The target is the PRD domain-containing protein from Propionibacteriaceae: MSSDTTSADVVALAEQVQERLPEPLPDVTQLWRTLEVLQPGLEQRGWHMNDTQRLALATHLAAAVRRFATGEQVAAIDPVFFSEVSDDAMALAGELLAPIQQTPDIQIEEKFLVAVHLDAAQIS
The starting binder is a nanobody, numbered here sequentially along its chain: EVQLVESGGGVVQPGGSLRLSCVASRITYRDSVRAWYRQTPGNQRDWLATIFTETFIRYADSVKGRFTVSRDNAKNTVYLQMNSLRPEDTALYYCRDFDTNYWGQGTLVTVSS

Predicted complex (target, then binder):
């Protein structure tokens, strides 16, 4: 059963991320918004991530927050790789990015990179 | 803001091995997606391998079985282990960070026949 106490877990995870960055995010609440989506999204799918995997994904999402704020984009990725992630991982990736994306259309690469973290956690 | 520094290039005989390193500084989140490319004069950079996560690594067909990517997150370093080197592997080798779209300056590998 999901619990609203995930906000406290979200804050703690975001603090761990901030300590790993060369510069903390100027507005950590954007990171909170995306991280609040993660645990419910995993539970809906019967998925799990350990602490190391969650920290890796959260760190990637912090980089995404910064990219969206500055207008920077991730590098183009050969489209042949997009089929290597599941549709469910792509869907959750979209849900994670929606609260922080600055435009309605973001690079498919952004969704793909998040989806890789989600699918990789389920495989190993 | 992000700086990538490749090292480990050098001169090696055919059949030899080298290990290249890509150290990221100032980015310091250690789980970024990184890739290796190489370039010969007059040509576009050729993709060699990408480490998306420790369990999701992909290679170009031309290097599968000979090249291996690994990561040491404590050192914020991605490695390219190159085995069974051939003269056609002679190139300037680049590391790229996909999260910031930044490139390093490259490290030269020469495989002399």
């Amino acid at each position: 059963m999901s619990s609203d106490t995930t906000s406290a877990d979200v804050v703690a995870l975001a603090e761990q991320v901030q300590e790993r960055l060369p510069e903390p995010l100027p507005d950590v609440t954007q990171l909170w918004r995306t991280l609040e989506v993660l645990q419910p999204g995993l539970e809906q799918r019967g998925w799990h991530m350990n602490d190391t995997q969650r920290l890796a994904l959260a760190t990637h999402l912090a980089a995404a927050v910064r990219r969206f704020a500055t207008g920077e984009q991730v590098a183009a990725i050969d489209p042949v790789f997009f089929s290597e992630v599941s549709d469910d991982a792509m869907a959750l990736a979209g849900e994670l990015l929606a609260p922080i994306q600055q435009t309605p259309d973001i690079q498919i690469e952004e969704k793909f990179l998040v989806a890789v973290h989600l699918d990789a956690a389920q495989i190993s | 803001e992000v700086q990538l520094v490749e090292s480990g290039g050098g001169v090696v005989q055919p059949g030899g091995s080298l290990r290249l390193s890509c150290v990221a500084s100032r980015i310091t989140y250690r789980d970024s997606v990184r890739a290796w490319y190489r370039q010969t004069p007059g040509n576009q950079r050729d993709w060699l391998a990408t480490i998306f996560t420790e369990t999701f690594i992909r290679y170009a067909d031309s290097v599968k079985g000979r090249f291996t990517v690994s990561r040491d997150n404590a050192k914020n370093t991605v490695y390219l282990q190159m085995n069974s080197l051939r003269p056609e592997d002679t190139a300037l080798y680049y590391c790229r960070d996909f999260d910031t779209n930044y490139w390093g300056q490259g490290t030269l590998v020469t495989v002399s026949s």

Every structure described here was predicted, and every verdict on binding was computed from how the modelled interface scored; nothing was measured, so whether any of these designs really binds is unknown.

## Asp31→Lys

The first variant changed Asp31, in the nanobody's first binding loop (CDR1). In the starting design, which served as the first parent sequence, Asp31 formed a salt bridge with the target's Arg20 and packed against the target's Ala56. Modelled in complex with the target, the Asp31→Lys variant was seemingly a weaker binder, so the parent stayed as it was. Lys31 made no steady contact with the target. The likely reason is charge: lysine is positive, like Arg20, so an attraction was probably replaced by a repulsion.

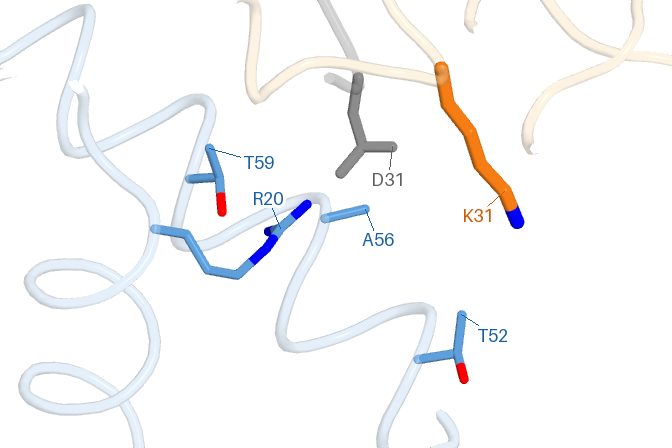
Close-up of Asp31→Lys, with the old side chain in gray, the new one in orange and the target's Arg20, Thr52, Ala56 and Thr59 in blue. The close-ups each come from a single predicted structure, whose polar contacts are dashed; some don't hold up in repeat predictions, and the text doesn't count them.

## Arg58→Asn

The next swap fell in the second binding loop (CDR2). Arg58 lay against the target's Phe81 and formed a salt bridge with its Glu84. In the Arg58→Asn variant, the predicted bond with the target was far weaker than in the parent sequence, and the swap was dropped. The model did not place the complex with confidence, so no contacts can be read for Asn58. Asparagine is shorter and uncharged, so it could not have kept the salt bridge with Glu84, which probably explains much of the loss.

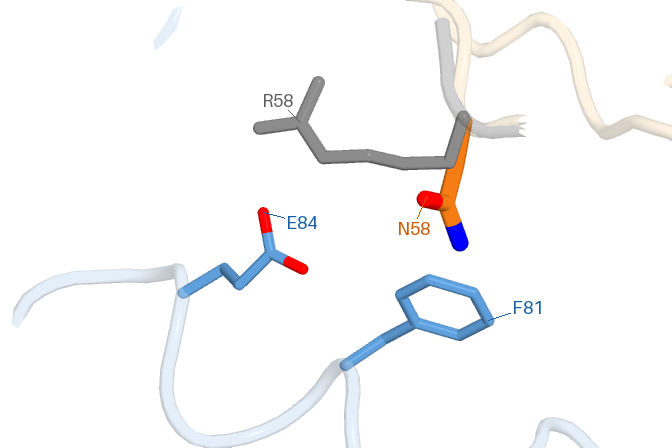
Close-up of Arg58→Asn, with the variant laid onto the parent's pose and the target's Phe81 and Glu84 drawn.

## Phe98→Asn

Attention moved to the third binding loop (CDR3), where Phe98 packed on the target's Ala75 and Ile77. With Phe98→Asn, the binder was predicted to bind the target more tightly, and this variant became the new parent sequence. Asn98 still packed on Ala75 and gained a hydrogen bond between its own backbone and that of Ala75, but its contact with Ile77 was gone. Elsewhere, the binder's Phe52 shifted from the target's Val116 to Ile77, Thr53 picked up packing on Val116, and Arg30 came close to the like-charged Arg20. These changes point in different directions and do not clearly explain the gain.

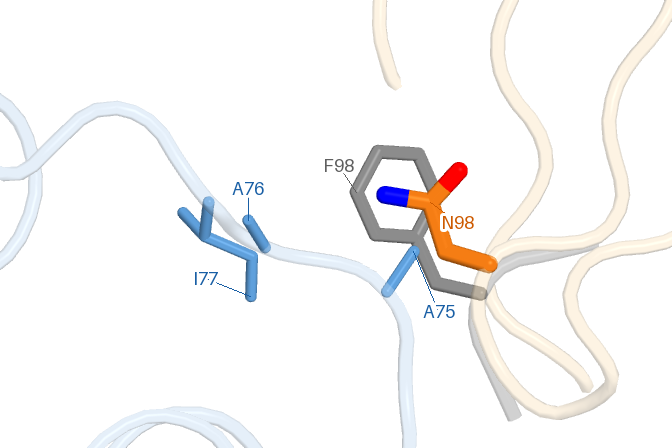
Close-up of Phe98→Asn, with the target's Ala75, Ala76 and Ile77 drawn.

## Phe52→Tyr

Phe52, in CDR2, sat among nonpolar target residues in the new parent, packing on Ile77, Phe112 and Leu113. Grafting Phe52→Tyr onto this parent was predicted to loosen its grip on the target by a wide margin, and the parent was kept. Tyr52 packed on Phe112, Leu113 and Val116, no longer on Ile77. Three neighbors also lost packing: Thr53 on Val116, Phe56 on Phe112 and Asn98 on Ala75. Tyrosine keeps the aromatic ring but adds a polar hydroxyl, which may have been unwelcome in such nonpolar surroundings.

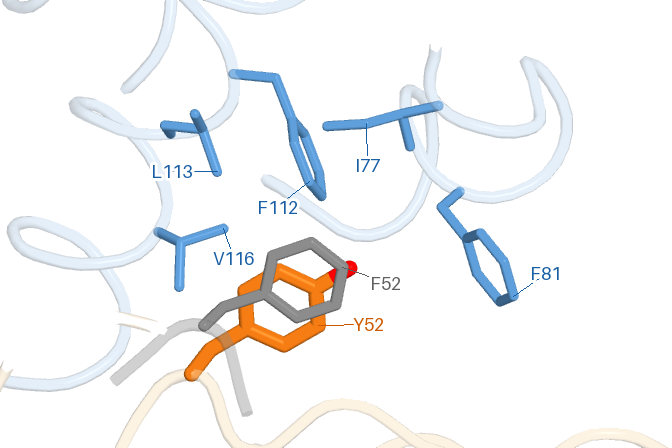
Close-up of Phe52→Tyr, with the target's Ile77, Phe81, Phe112, Leu113 and Val116 drawn.

## Phe56→Ile

Phe56, also in CDR2, packed on four target residues: Glu84, Val85, Phe112 and Val116. The Phe56→Ile variant was seemingly a far weaker binder in the computed complex, and it was not carried forward. Its pose was too uncertain for any contacts to be described. Isoleucine is nonpolar too, but it has no aromatic ring and is smaller, so it probably filled this site less well.

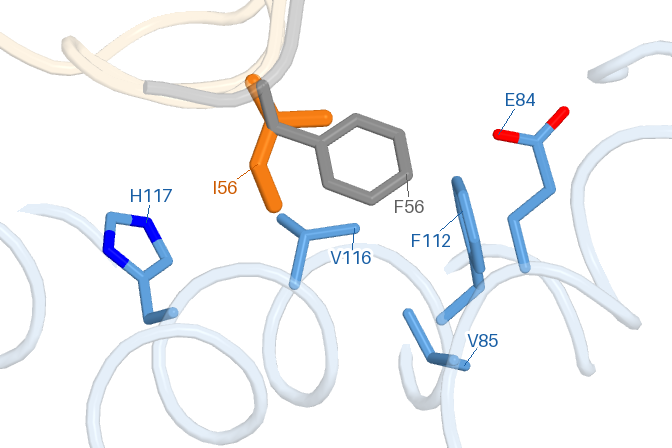
Close-up of Phe56→Ile, with the variant laid onto the parent's pose and the target's Glu84, Val85, Phe112, Val116 and His117 drawn.

## Phe56→Gln

The same position was then given a polar side chain. The parent still had Phe56 against Glu84, Val85, Phe112 and Val116. In the Phe56→Gln variant, the bond with the target was predicted to be far weaker than in the parent sequence, which again stayed in place. The complex was not modelled with confidence. Glutamine brings polarity to a mostly nonpolar patch and lacks the ring, and either difference could have contributed.

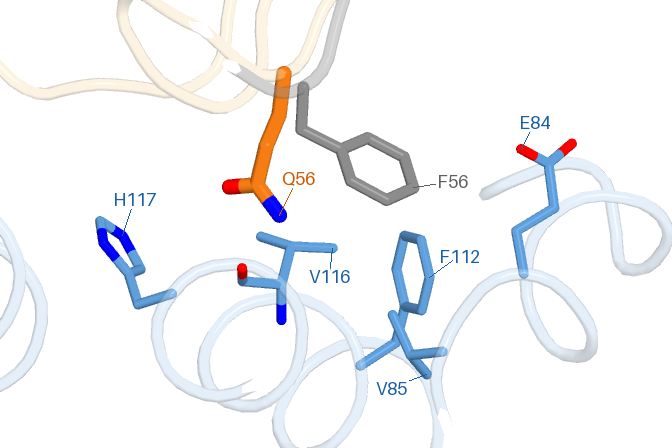
Close-up of Phe56→Gln, with the variant laid onto the parent's pose and the target's Glu84, Val85, Phe112, Val116 and His117 drawn.

## Phe52→Leu

Back at position 52, the parent's phenylalanine still packed on Ile77, Phe112 and Leu113 of the target. With Phe52→Leu, the binder was expected to bind the target far less tightly, and the swap was discarded. The prediction gave no trustworthy placement for the variant. Leucine is nonpolar, so polarity cannot be the problem here; the loss of the larger aromatic side chain is the likelier one.

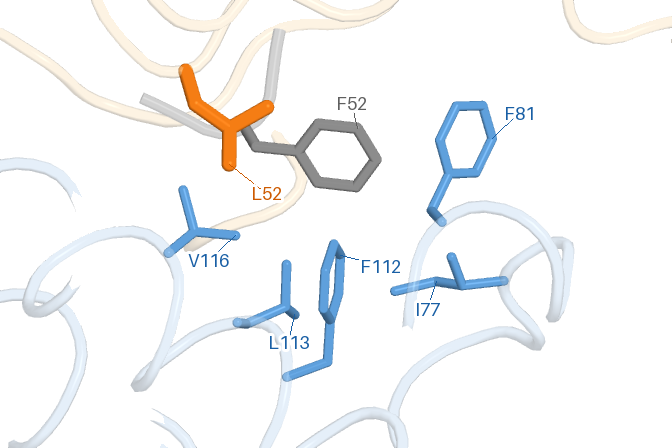
Close-up of Phe52→Leu, with the target's Ile77, Phe81, Phe112, Leu113 and Val116 drawn.

## Tyr29→Asp

Tyr29, in CDR1, packed on the target's Ala63. Grafting Tyr29→Asp onto the parent sequence was predicted to loosen its grip on the target severely, and the parent was left unchanged. Asp29 made no steady contact with the target. A small, negatively charged side chain is a poor substitute for an aromatic one beside a nonpolar alanine, which probably accounts for the lost packing.

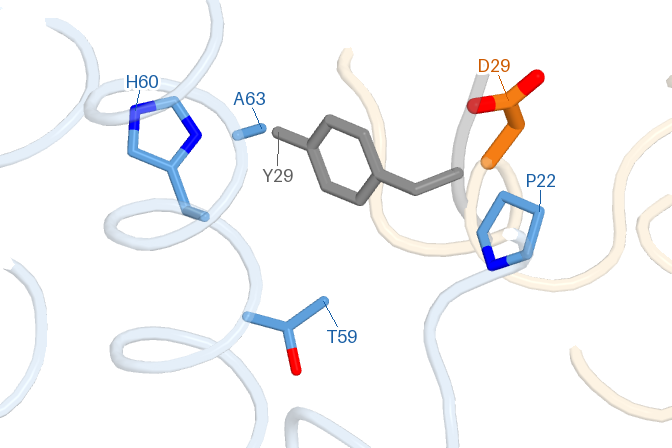
Close-up of Tyr29→Asp, with the target's Pro22, Thr59, His60 and Ala63 drawn.

## Tyr29→Asn

A second swap at this position replaced the same tyrosine, still packed on Ala63, with a neutral polar residue. The Tyr29→Asn variant was seemingly a weaker binder in the modelled complex, though the predicted drop was smaller than with aspartate. It was not kept. Asn29 still packed on Ala63. Phe52 gained packing on the target's Phe81 but lost Ile77, Asn98 no longer packed on Ala75, and Arg30 moved away from Arg20. Asparagine's smaller, non-aromatic side chain probably offered less contact surface than tyrosine's.

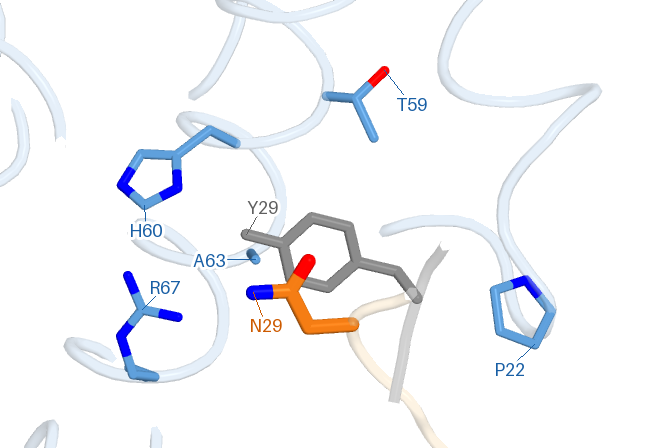
Close-up of Tyr29→Asn, with the target's Pro22, Thr59, His60, Ala63 and Arg67 drawn.

## Arg30→Asp

Next door in CDR1, the parent's Arg30 sat close to the target's Arg20, two positive charges side by side. In the Arg30→Asp variant, the bond with the target was predicted to be weaker than in the parent sequence, so Arg30 remained. Yet Asp30 formed a salt bridge with Arg20, and the binder's Ile27 gained packing on Pro22. On paper both changes look favorable, and the contacts do not explain the result.

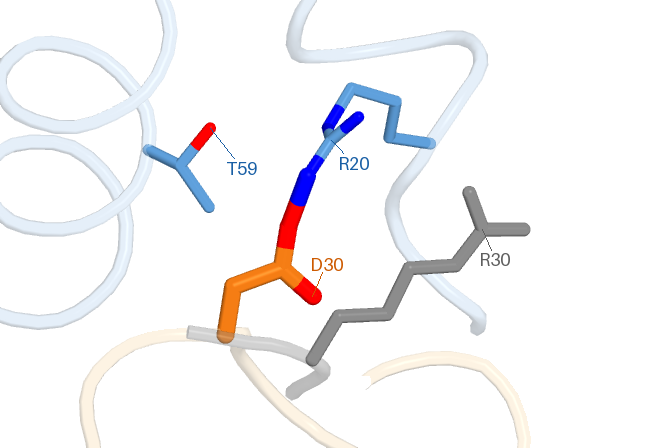
Close-up of Arg30→Asp, with the target's Arg20 and Thr59 drawn.

## Asp99→Glu

Asp99, in CDR3, formed a salt bridge with the target's Arg67. With Asp99→Glu, the binder was predicted to bind the target more tightly, and the variant became the new parent sequence, now carrying both Asn98 and Glu99. Glu99 made the same salt bridge with Arg67. Glutamate has the same charge and a slightly longer side chain, so the extra length may have suited this site better, although the listed contacts were the same before and after.

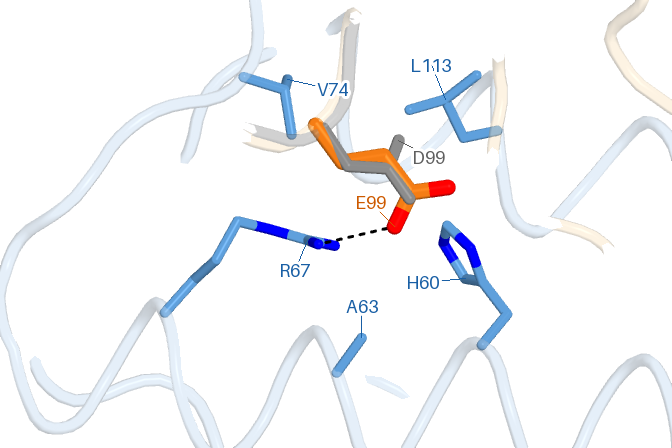
Close-up of Asp99→Glu, with the target's His60, Ala63, Arg67, Val74 and Leu113 drawn.

## Phe56→Leu

In the updated parent, Phe56 packed on the target's Glu84, Phe112 and Val116. Grafting Phe56→Leu onto it was predicted to loosen its grip on the target greatly, and the swap was not adopted. Once more, the pose was too unsure to yield contacts. Like isoleucine, leucine is nonpolar but smaller than phenylalanine and without a ring, so the same inference applies: this site seems to call for aromatic bulk.

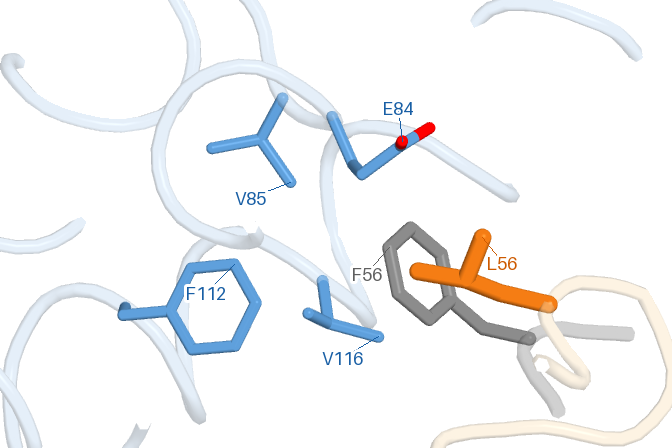
Close-up of Phe56→Leu, with the target's Glu84, Val85, Phe112 and Val116 drawn.

## Asn98→Gly

Asn98 packed on the target's Ala75 and shared a backbone-to-backbone hydrogen bond with it. The Asn98→Gly variant, modelled in complex with the target, was seemingly no different as a binder, and the parent sequence was retained. Gly98 had only a marginal contact with Ala75, and the binder's Asn101 lost a side-chain hydrogen bond to the backbone of Gln73. Since glycine has no side chain, the near tie suggests that asparagine's own side chain was contributing little here.

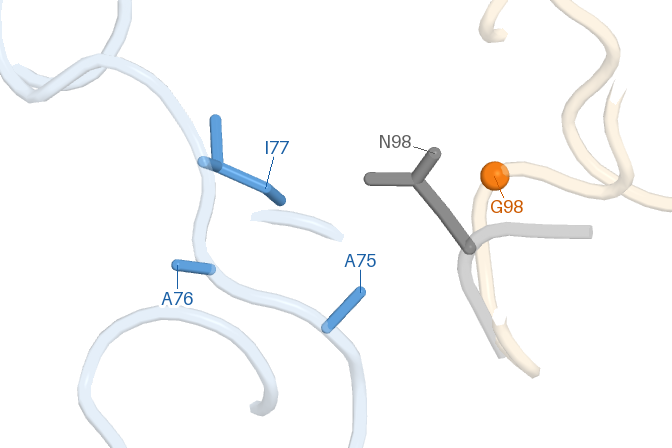
Close-up of Asn98→Gly, with the target's Ala75, Ala76 and Ile77 drawn.

## Phe52→Leu, with Asn98 and Glu99

This swap returned in the current parent, where Phe52 again packed on Ile77, Phe112 and Leu113. In the Phe52→Leu variant, the bond with the target was predicted to be far weaker than in the parent sequence, and phenylalanine stayed. As before, the complex could not be placed confidently. The change at position 99 had not made leucine any more acceptable, which fits the idea that a larger aromatic side chain is needed here.

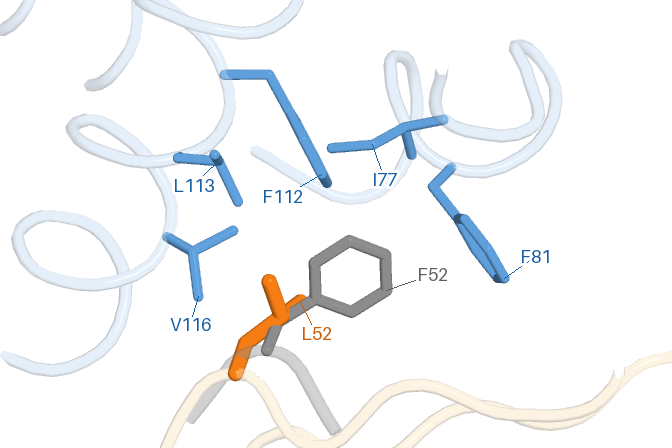
Close-up of Phe52→Leu in the parent with Asn98 and Glu99, with the target's Ile77, Phe81, Phe112, Leu113 and Val116 drawn.

## Phe56→Tyr

This variant kept an aromatic ring at position 56, where phenylalanine packed on Glu84, Phe112 and Val116. With Phe56→Tyr, the binder was predicted to bind the target less tightly, and the parent was kept. Tyr56 gained a hydrogen bond to Glu84 and still packed on Val116, but not on Phe112. Arg58 lost its packing on Glu84, and Asn101 its hydrogen bond to the backbone of Gln73. The added hydroxyl's polarity may have cost more in this largely nonpolar site than the new hydrogen bond returned.

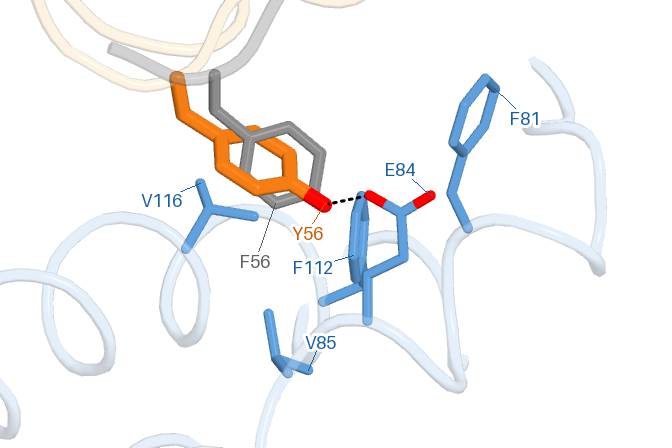
Close-up of Phe56→Tyr, with the target's Phe81, Glu84, Val85, Phe112 and Val116 drawn.

## Arg58→Asn, with Asn98 and Glu99

Arg58 was also revisited. In the current parent it packed on the target's Phe81 and Glu84 and held its salt bridge with Glu84. Grafting Arg58→Asn onto this sequence was predicted to loosen its grip on the target drastically, so arginine remained. The variant again lacked a reliable pose. The earlier inference still holds: a neutral asparagine cannot replace the charge that arginine sets against Glu84.

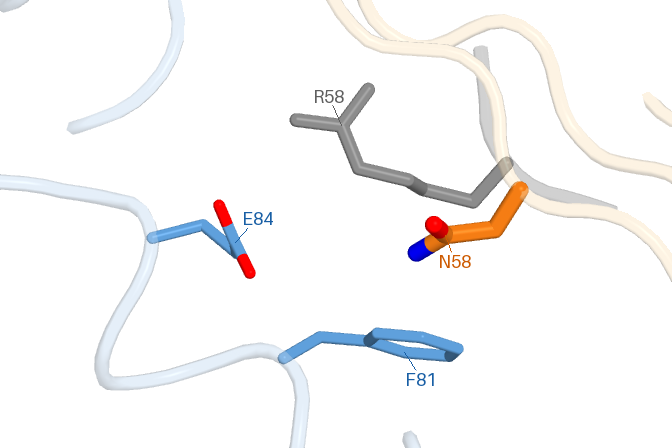
Close-up of Arg58→Asn in the parent with Asn98 and Glu99, with the target's Phe81 and Glu84 drawn.

## Thr28→Asp

Thr28, at the edge of the interface in CDR1, made only a glancing contact with the target's Pro22. The Thr28→Asp variant was seemingly a weaker binder in the computed complex, and it was set aside. Asp28 actually packed on Pro22, while Asn101 lost its hydrogen bond to the backbone of Gln73. A negative charge gains little from a nonpolar proline, which may be part of the reason.

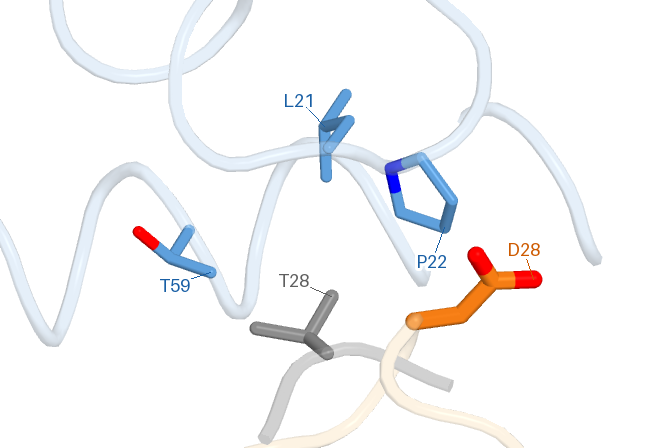
Close-up of Thr28→Asp, with the target's Leu21, Pro22 and Thr59 drawn.

## Asn98→Trp

Position 98 came up once more, with Asn98 packed on Ala75 and bonded to it backbone to backbone. In the Asn98→Trp variant, the bond with the target was predicted to be stronger than in the parent sequence, and the swap was carried forward. Trp98 kept both interactions with Ala75 and added packing on Ile77. Glu99 gained packing on His60, while Phe56 lost its packing on Phe112. Tryptophan's large aromatic surface probably helped by covering more of the nonpolar patch.

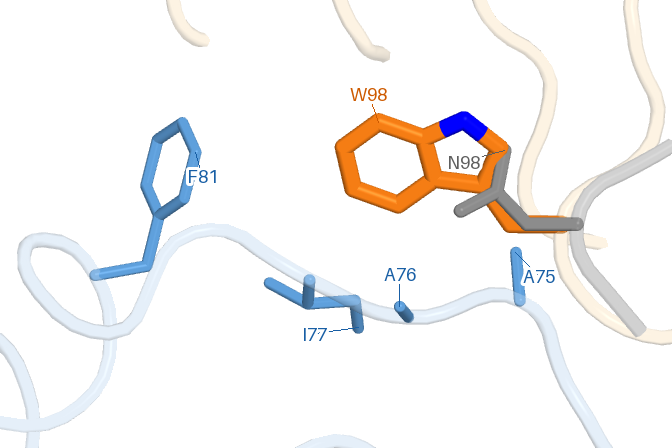
Close-up of Asn98→Trp, with the target's Ala75, Ala76, Ile77 and Phe81 drawn.

## The final sequence

The best design overall was this last variant, which differs from the starting nanobody by Phe98→Trp + Asp99→Glu and was predicted to bind far more tightly: EVQLVESGGGVVQPGGSLRLSCVASRITYRDSVRAWYRQTPGNQRDWLATIFTETFIRYADSVKGRFTVSRDNAKNTVYLQMNSLRPEDTALYYCRDWETNYWGQGTLVTVSS

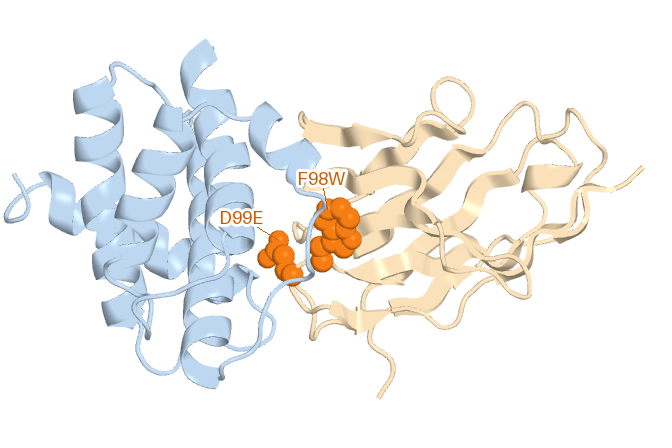
The whole final complex, with the target in pale blue, the binder in pale orange and the side chains that differ from the start shown as orange spheres.

## What this target wants from a binder

The predictions favor a binder that presents aromatic side chains to the target's nonpolar patches and places charges opposite its charged residues. Positions 52 and 56 carry much of the interface, and both favor phenylalanine. Leucine was predicted to be far worse at either position, as were isoleucine and glutamine at 56. Tyrosine also fell short at both, so a ring alone is not enough; added polarity is best avoided there. Position 29 favors tyrosine over asparagine or aspartate.

Among the charged positions, Arg58 should stay to face the target's Glu84, and Asp31 should stay to face Arg20. Position 99 favors an acid opposite Arg67, with glutamate predicted to be better than aspartate. Charge matching has limits, however: Arg30→Asp gained a salt bridge with Arg20 and was still predicted to be weaker. An acid at position 28, beside Pro22, was not favored either.

Position 98 is the most tolerant and the hardest to read. Asparagine was predicted to be better than phenylalanine, glycine about equal to asparagine, and tryptophan better than asparagine. Tryptophan is the favored choice, but it was never compared directly with phenylalanine in the same parent, so the lesson is not simply that any aromatic will do.